Q: The target is a putative zinc-finger domain-containing protein from unclassified Candidatus Rokubacteria, possibly just one domain of it: MNCRELIAVILEYLEGEMTPADVEEFETHLAKCAPCRAYLATYRKTKDLAADVGRIEMPAEMKERLREFLLRRLPRSSPAS

The starting design is a 79-residue minibinder: SKELEKMFDKLLEQMEEIIKEVAKKEGVDPDKIIKKIKEIADLWKKVYELMKEMGEMFISPEDALENFEKAIIKFFLGQ

Structure prediction before any mutation:
């Protein structure tokens, strides 16, 4: 596993969606790679900062429009709706 | 990097327009939401620069922006 491959699956790792074999490979690389550890920490900090907004009620329409806007920008994550 | 900064600035402007428009319609204060998104964006810009300084960085500015977008969808807008 290289750095690009690790970063591509970091969200699956954080959500517990990886097989035990994939977790082992991920964590083996993580132990050897300071940049990848920094990137993982950034995802965790993002989750913490986002939780602060969870105390502020965001209107459903706002979430829907932002989600649609961002998904349209992603190369392979542009579903019809 | 100046390229990364421009890419984030453009994305954030577009997100802010959506936030302000809906906030006006719903009668809510958009400022805390916008401020938090900007804090998260600054975090992602900083980690990109840190990885460049470490010398073994394999992500592009486009990758950094994409990862920010995915994180926002997952943690900020989702669940």
């Amino acid at each position: 596993m290289n750095c690009r491959e690790l970063i591509a699956v970091i969200l699956e790792y954080l959500e517990g969606e990886m097989t035990p074999a994939d977790v082992e490979e991920f964590e083996t690389h993580l132990a050897k790679c300071a940049p990848c550890r920094a990137y993982l920490a950034t995802y965790r900090k993002t989750k913490d900062l986002a939780a602060d907004v969870g105390r502020i009620e965001m209107p459903a329409e706002m979430k829907e429009r932002l989600r649609e806007f961002l998904l349209r920008r992603l190369p392979r994550s542009s579903p019809a709706s | 990097s100046k390229e990364l900064e421009k890419m984030f600035d453009k994305l954030l402007e577009q997100m802010e327009e959506i936030i302000k428009e809906v906030a006006k319609k719903e009668g809510v204060d958009p400022d805390k939401i916008i401020k938090k998104i900007k804090e998260i964006a600054d975090l992602w810009k900083k980690v990109y620069e840190l990885m460049k300084e470490m010398g073994e960085m394999f992500i592009s500015p486009e990758d950094a922006l994409e990862n920010f977008e995915k994180a926002i969808i997952k943690f900020f807008l989702g669940q």

Where do they meet?

A: The binder's first helix lies along target M62, R65, L66 and F69, and its second follows the target from A34 to M62. The third reaches target L70 and L74 as well as L11, K47 and A50. All structures and binding effects here are predicted by computation, and none is measured in a laboratory.

Q: What does E69M/F76M do to the starting binder?

A: E69 lies against target L70 and L74 and forms a salt bridge with R73, while F76 touches target A50, V53 and M58. The predicted effect is positive, making this the current lead. M69 keeps the same neighbours without the bridge, and M76 retains target A50 and M58. Methionine may suit the leucines better than a charge does, though either mutation could be responsible.

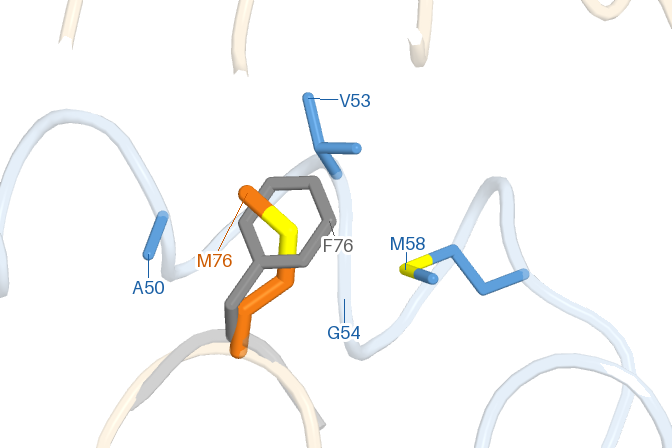
F76M beside target A50, V53 and M58, with the old side chain gray, the new one orange and target residues blue. Here and below, any dashes link polar atoms that lie close in one sampled model; a bond that most other predictions lack is treated as absent in the text.

Q: What about E66D/F75V?

A: E66 touches target L74 and P75, and F75 sits among target L11, Y43, T46 and K47. Predicted binding is greatly reduced. D66 loses P75, and V75 gives up L11 and Y43 while picking up target A50. Both replacements are probably too short to span their sites.

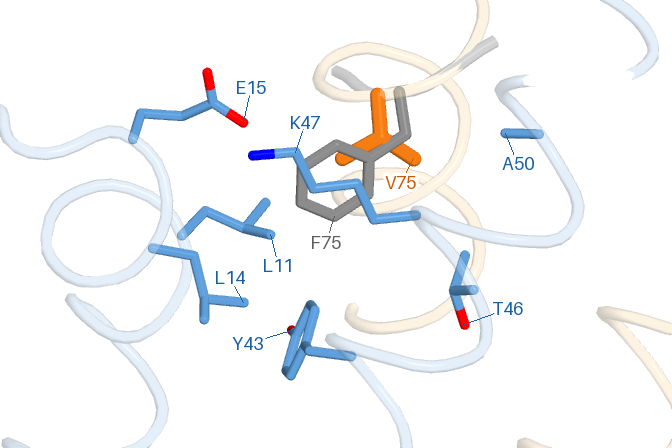
F75V among target L11, Y43, T46, K47 and A50.

Q: And I59L/D63E?

A: I59 rests on target Y39, and D63 has no stable partner in the current lead. The calculation favors this design, so both mutations carry forward. L59 stays on Y39, while E63 forms a salt bridge with target R4, plausibly thanks to its extra carbon of reach.

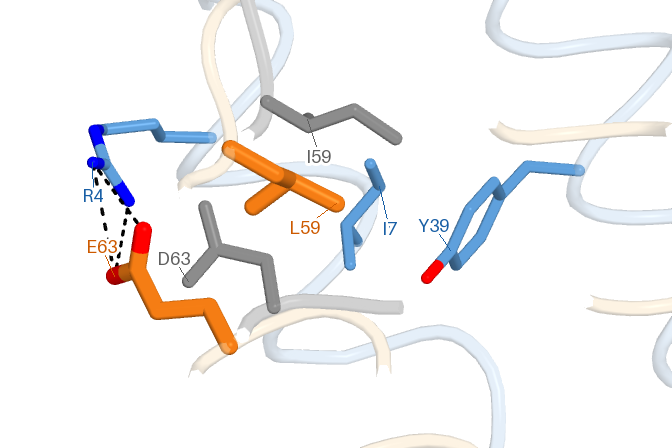
I59L/D63E near target R4, I7 and Y39.

Q: How does I19Y/L77M fare?

A: I19 touches target M62 and L66. L77 nestles among target M58, K63, L66 and R67, with a backbone hydrogen bond to R67. The modelled interaction gets weaker. Y19 keeps its partners, but M77 loses M58 and the hydrogen bond, suggesting that branched leucine fits better there.

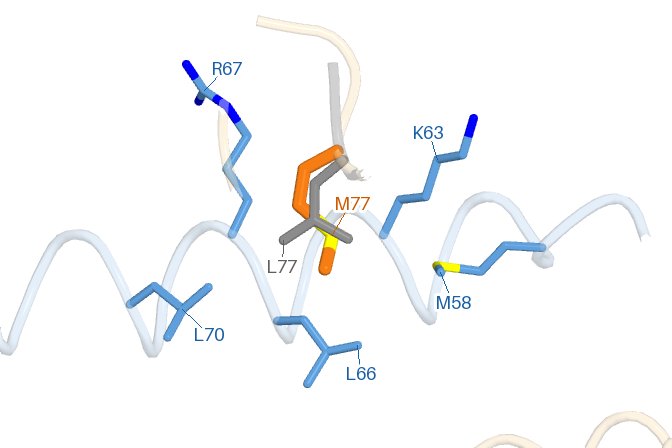
L77M among target M58, K63, L66 and R67.

Q: What happens with W44H/F75L?

A: W44 contacts target Y39, T42 and Y43 and hydrogen-bonds to T46, while F75 touches target L11, T46 and K47. This design is a poorer predicted binder. H44 keeps the hydrogen bond but loses Y39, and L75 holds its neighbours and adds target E15. The smaller side chains may bury less nonpolar surface.

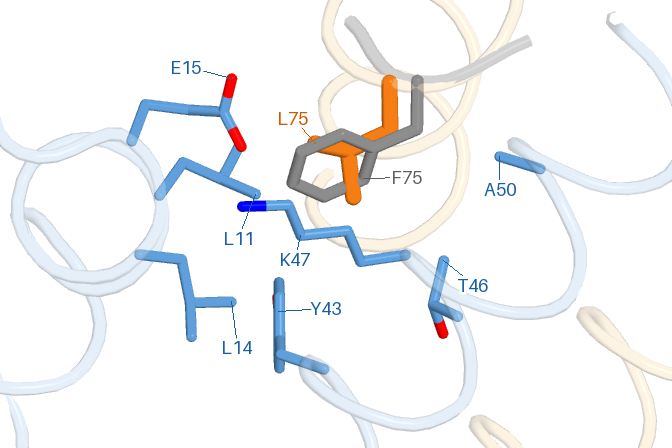
F75L beside target L11, E15, T46 and K47.

Q: What of K25R/F75Y/M76N?

A: K25 pairs with target E61, F75 meets target L11, T46 and K47, and M76 lies on target A50 and M58. The predicted effect is strongly negative. Y75 adds a hydrogen bond to target E15, but N76 only grazes its surroundings, and R25, still paired, comes close to target R65. Lost nonpolar packing and charge repulsion are both plausible causes.

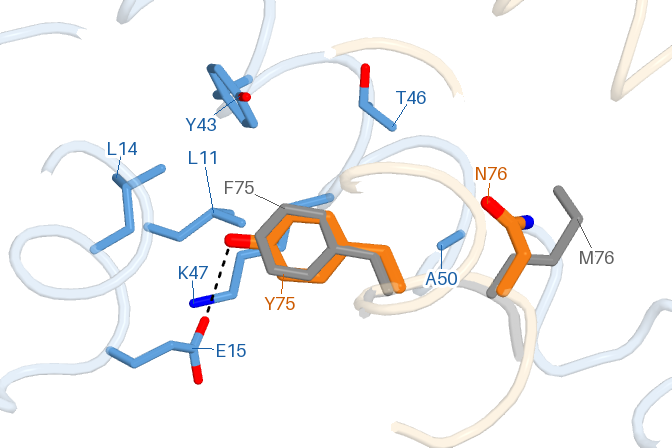
F75Y/M76N near target L11, E15, T46, K47 and A50.

Q: How about I18Y/M69W?

A: I18 touches target R65, L66 and F69, and M69 touches target L70, R73 and L74. Predicted binding is reduced. Y18 loses R65, while W69 trades R73 for target P75 and hydrogen-bonds to the L70 backbone. Binder L11, Q14 and M15 also lose contacts, so the bulky rings may displace the first helix.

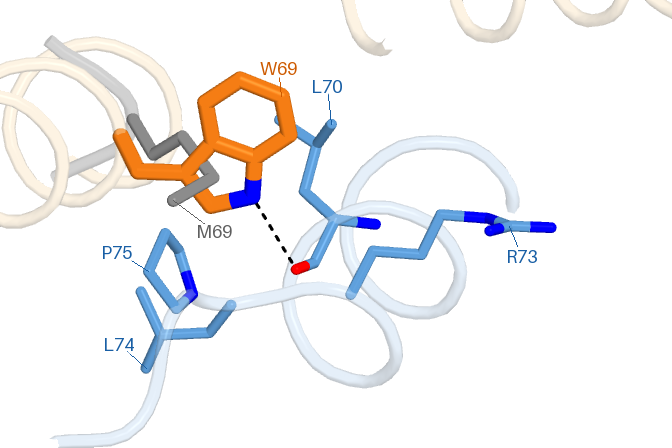
M69W beside target L70, R73, L74 and P75.

Q: What does K32E/I40V/M54R do?

A: K32 forms a salt bridge with target E57, I40 contacts target T46, L49 and A50, and M54 covers target A34 and P35. Predicted binding is essentially unchanged, and the current lead stays. E32 shifts to target I56, V40 loses A50, and R54 has no lasting contact. A new bridge from binder K36 to target D52 may offset the losses.

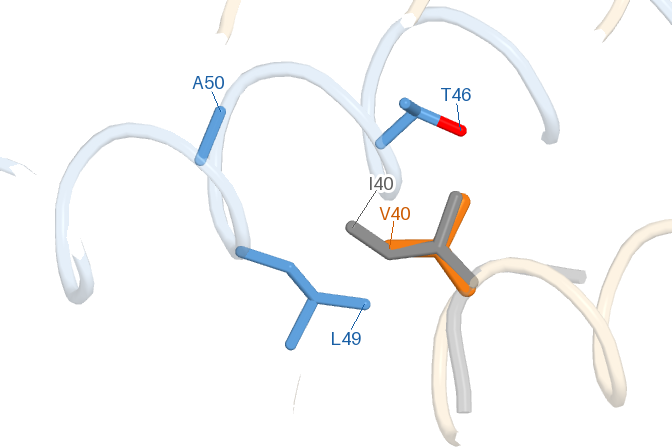
I40V against target T46, L49 and A50.

Q: And V28Q/M69W?

A: V28, in a loop, touches target P59, and M69 lies on target L70, R73 and L74. The design is disfavored by the calculation. Both positions keep their partners, and Q28 adds a hydrogen bond to the backbone of target E57, so the contacts do not explain the result. Tryptophan at 69 is suspect, though neither design containing it isolates it.

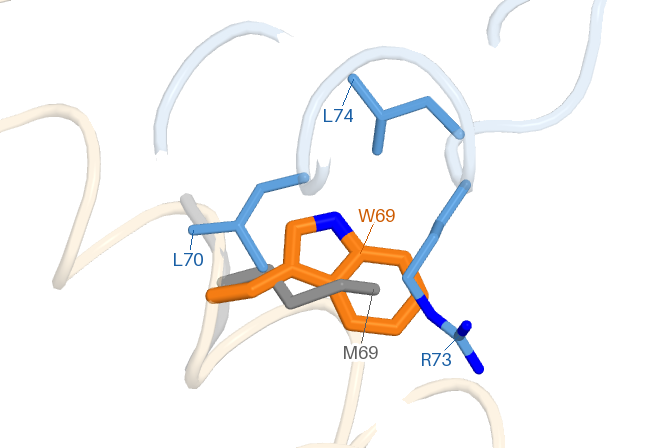
M69W against target L70, R73 and L74.

Q: What comes of K36A/A64T/E66Q?

A: K36 touches target L49 and V53, A64 just brushes target Y39, and E66 meets target L74 and P75. The modelled interaction gets stronger, and this becomes the current lead. A36 keeps only V53, T64 has no stable contact, and Q66 keeps both partners. Binder W44 loses its packing on Y39 and binder N67 its hydrogen bond there, so the contacts offer no clear explanation. Removing charges beside nonpolar target residues may help.

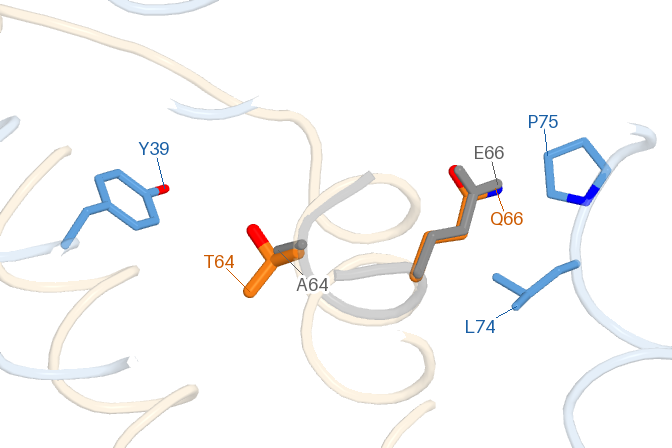
A64T/E66Q with target Y39, L74 and P75.

Q: What about E21R/E56P/E63Y?

A: E21 and E63 form salt bridges with target R65 and R4 respectively, and E56 touches target P35. The predicted effect is about neutral, so none is kept. R21 and P56 make no lasting contact, and Y63 moves onto target I7. That packing, with a new hydrogen bond from binder N67 to target Y43, may balance the lost bridges.

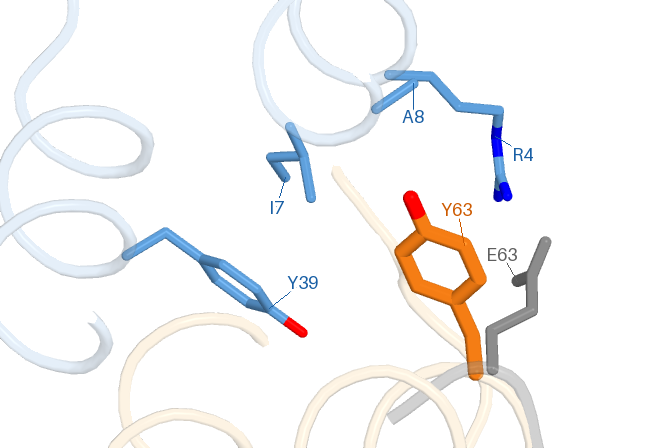
E63Y near target R4, I7 and Y39.

Q: How does F58G/F75W turn out?

A: F58 makes a backbone hydrogen bond to target R4, and F75 contacts target L11, T46 and K47. Predicted binding is about the same, leaving the current lead in place. W75 adds target L14 and Y43 plus a hydrogen bond to E15, while G58 hardly reaches R4. A gain at one site could be cancelling a loss at the other.

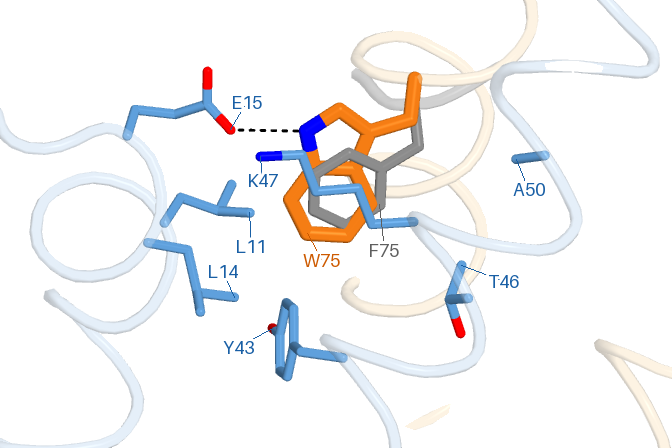
F75W among target L11, L14, E15, Y43 and K47.

Q: And L11H/M15Q/E56D?

A: Binder L11 touches target F69 and R73, M15 touches target L66, F69 and L70, and E56 touches target P35. The calculation shows no clear preference, so the current lead stands. H11 loses R73, Q15 loses L70, and D56 keeps P35. New contacts with target Y39 and Y43 elsewhere may compensate.

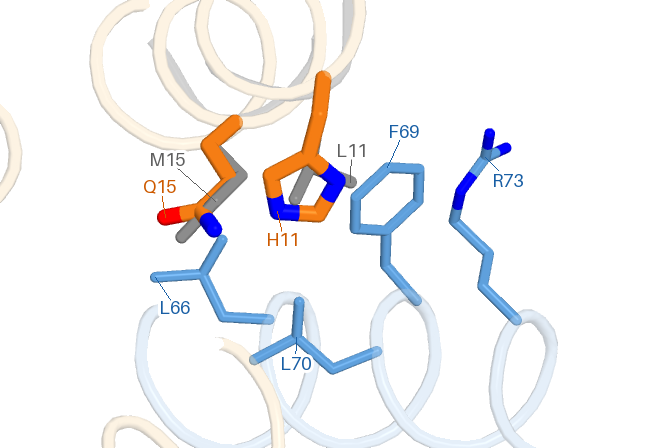
L11H/M15Q beside target L66, F69, L70 and R73.

Q: What happens with E63R/L77Y?

A: E63 pairs with target R4, and L77 sits among target M58, K63, L66 and R67. The predicted effect is negative. R63 loses the bridge, while Y77 hydrogen-bonds to the backbone of K63 and R67 but leaves M58 and L66. The new polar bonds probably cannot repay the lost nonpolar packing and charge pairing.

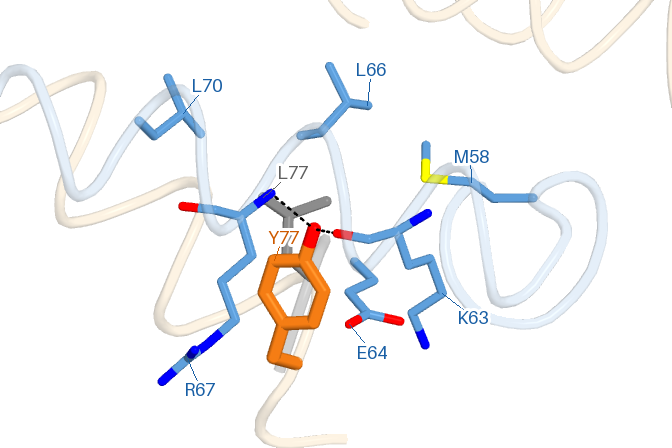
L77Y among target M58, K63, L66 and R67.

Q: How about I33K/M69Q?

A: I33 lies among target V53, E57, M58 and M62, and M69 against target L70, R73 and L74. This is a far poorer predicted binder. No reliable bound arrangement emerges, so its contacts cannot be described. Placing a charge and an amide in two largely nonpolar patches is a likely cause, though their shares are unknown.

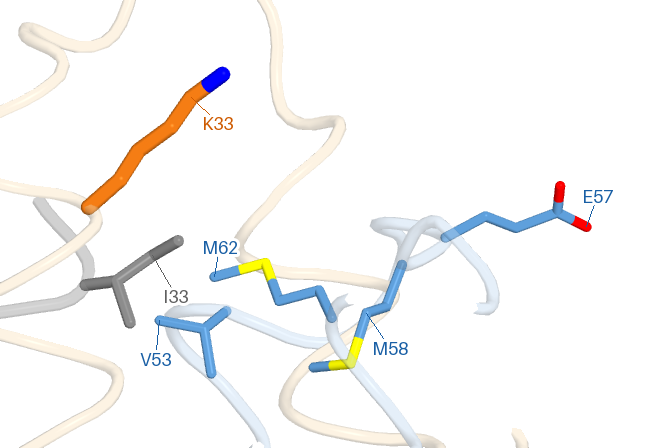
I33K with target V53, E57, M58 and M62.

Q: What does E21Q/Q66R/K74L do?

A: E21 pairs with target R65, Q66 touches target L74 and P75, and binder K74 touches target E15 and forms a salt bridge with E17. The modelled interaction barely changes, and the mutations are not kept. Q21 hydrogen-bonds to R65, R66 keeps both neighbours, and the new leucine rests on target L11 and E15. These contacts seem to stand in for the salt bridges.

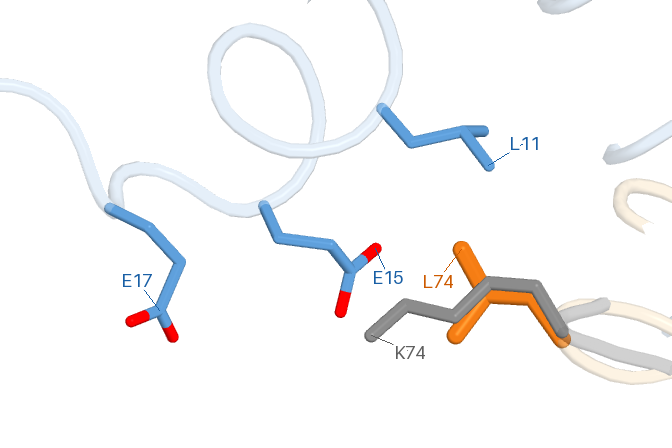
K74L near target L11, E15 and E17.

Q: And K70I/K74R/M76E?

A: K70 touches target L74, K74 meets target E15 and E17, and M76 lies on target A50 and M58. Predicted binding is reduced. I70 keeps its neighbour, R74 leaves the glutamates for target L11, and binder L77 loses its hydrogen bond to target R67. E76 remains against A50 and M58, where burying a charge is probably costly.

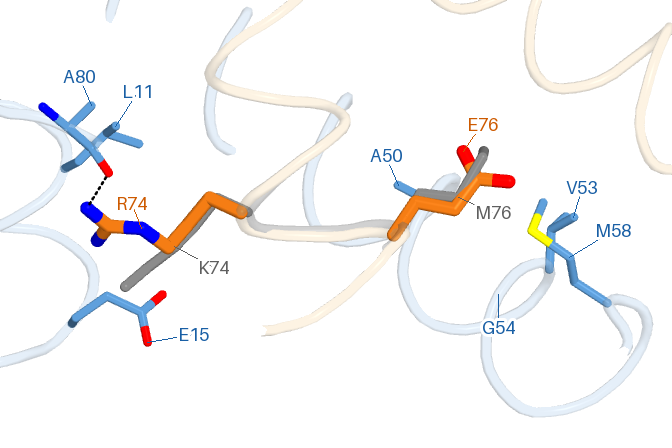
K74R/M76E near target L11, E15, A50 and M58.

Q: Which design is best overall?

A: The one carrying K36A/I59L/D63E/A64T/E66Q/E69M/F76M. It is a far better predicted binder than the start, and its interface is modelled with confidence.

Its sequence is: SKELEKMFDKLLEQMEEIIKEVAKKEGVDPDKIIKAIKEIADLWKKVYELMKEMGEMFLSPEETLQNFMKAIIKFMLGQ

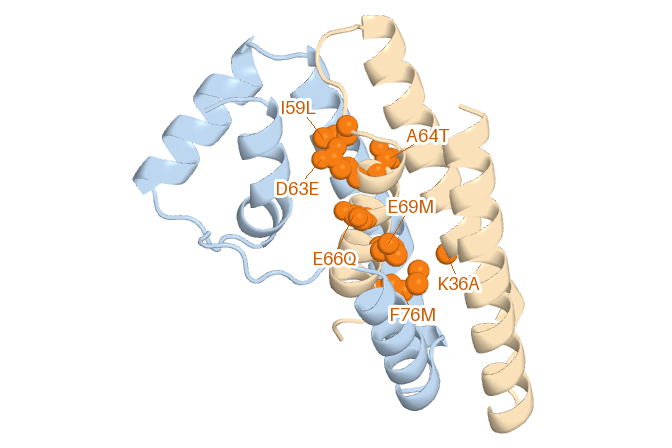
The whole final complex, with the target pale blue, the binder pale orange and side chains that differ from the start as orange spheres.

Q: What does this target want from a binder?

A: The predictions favor nonpolar side chains of the right size, although mutations come in groups, so each position's role is inferred. Binder I33, M76 and L77 surround target M58, M69 covers target L70 and L74, and M15, I18 and I19 line target L66. W44 sits on target T42 and Y43 while hydrogen-bonding to T46. Position 75 appears to want a large aromatic near target L11 and K47, either phenylalanine or possibly tryptophan.

The polar edges look more forgiving. Glutamate at 63 can reach target R4, but salt bridges from positions 21, 32, 63 and 74 each disappear in a design with little predicted change.

The calculation disfavors designs that put polar or charged residues at 33 or 76, shrink 44 or 75, enlarge 69 to tryptophan, or replace L77 with methionine or tyrosine. Several of those gain a hydrogen bond and still fare worse, so the predictions favor securing the nonpolar fit before adding polar contacts.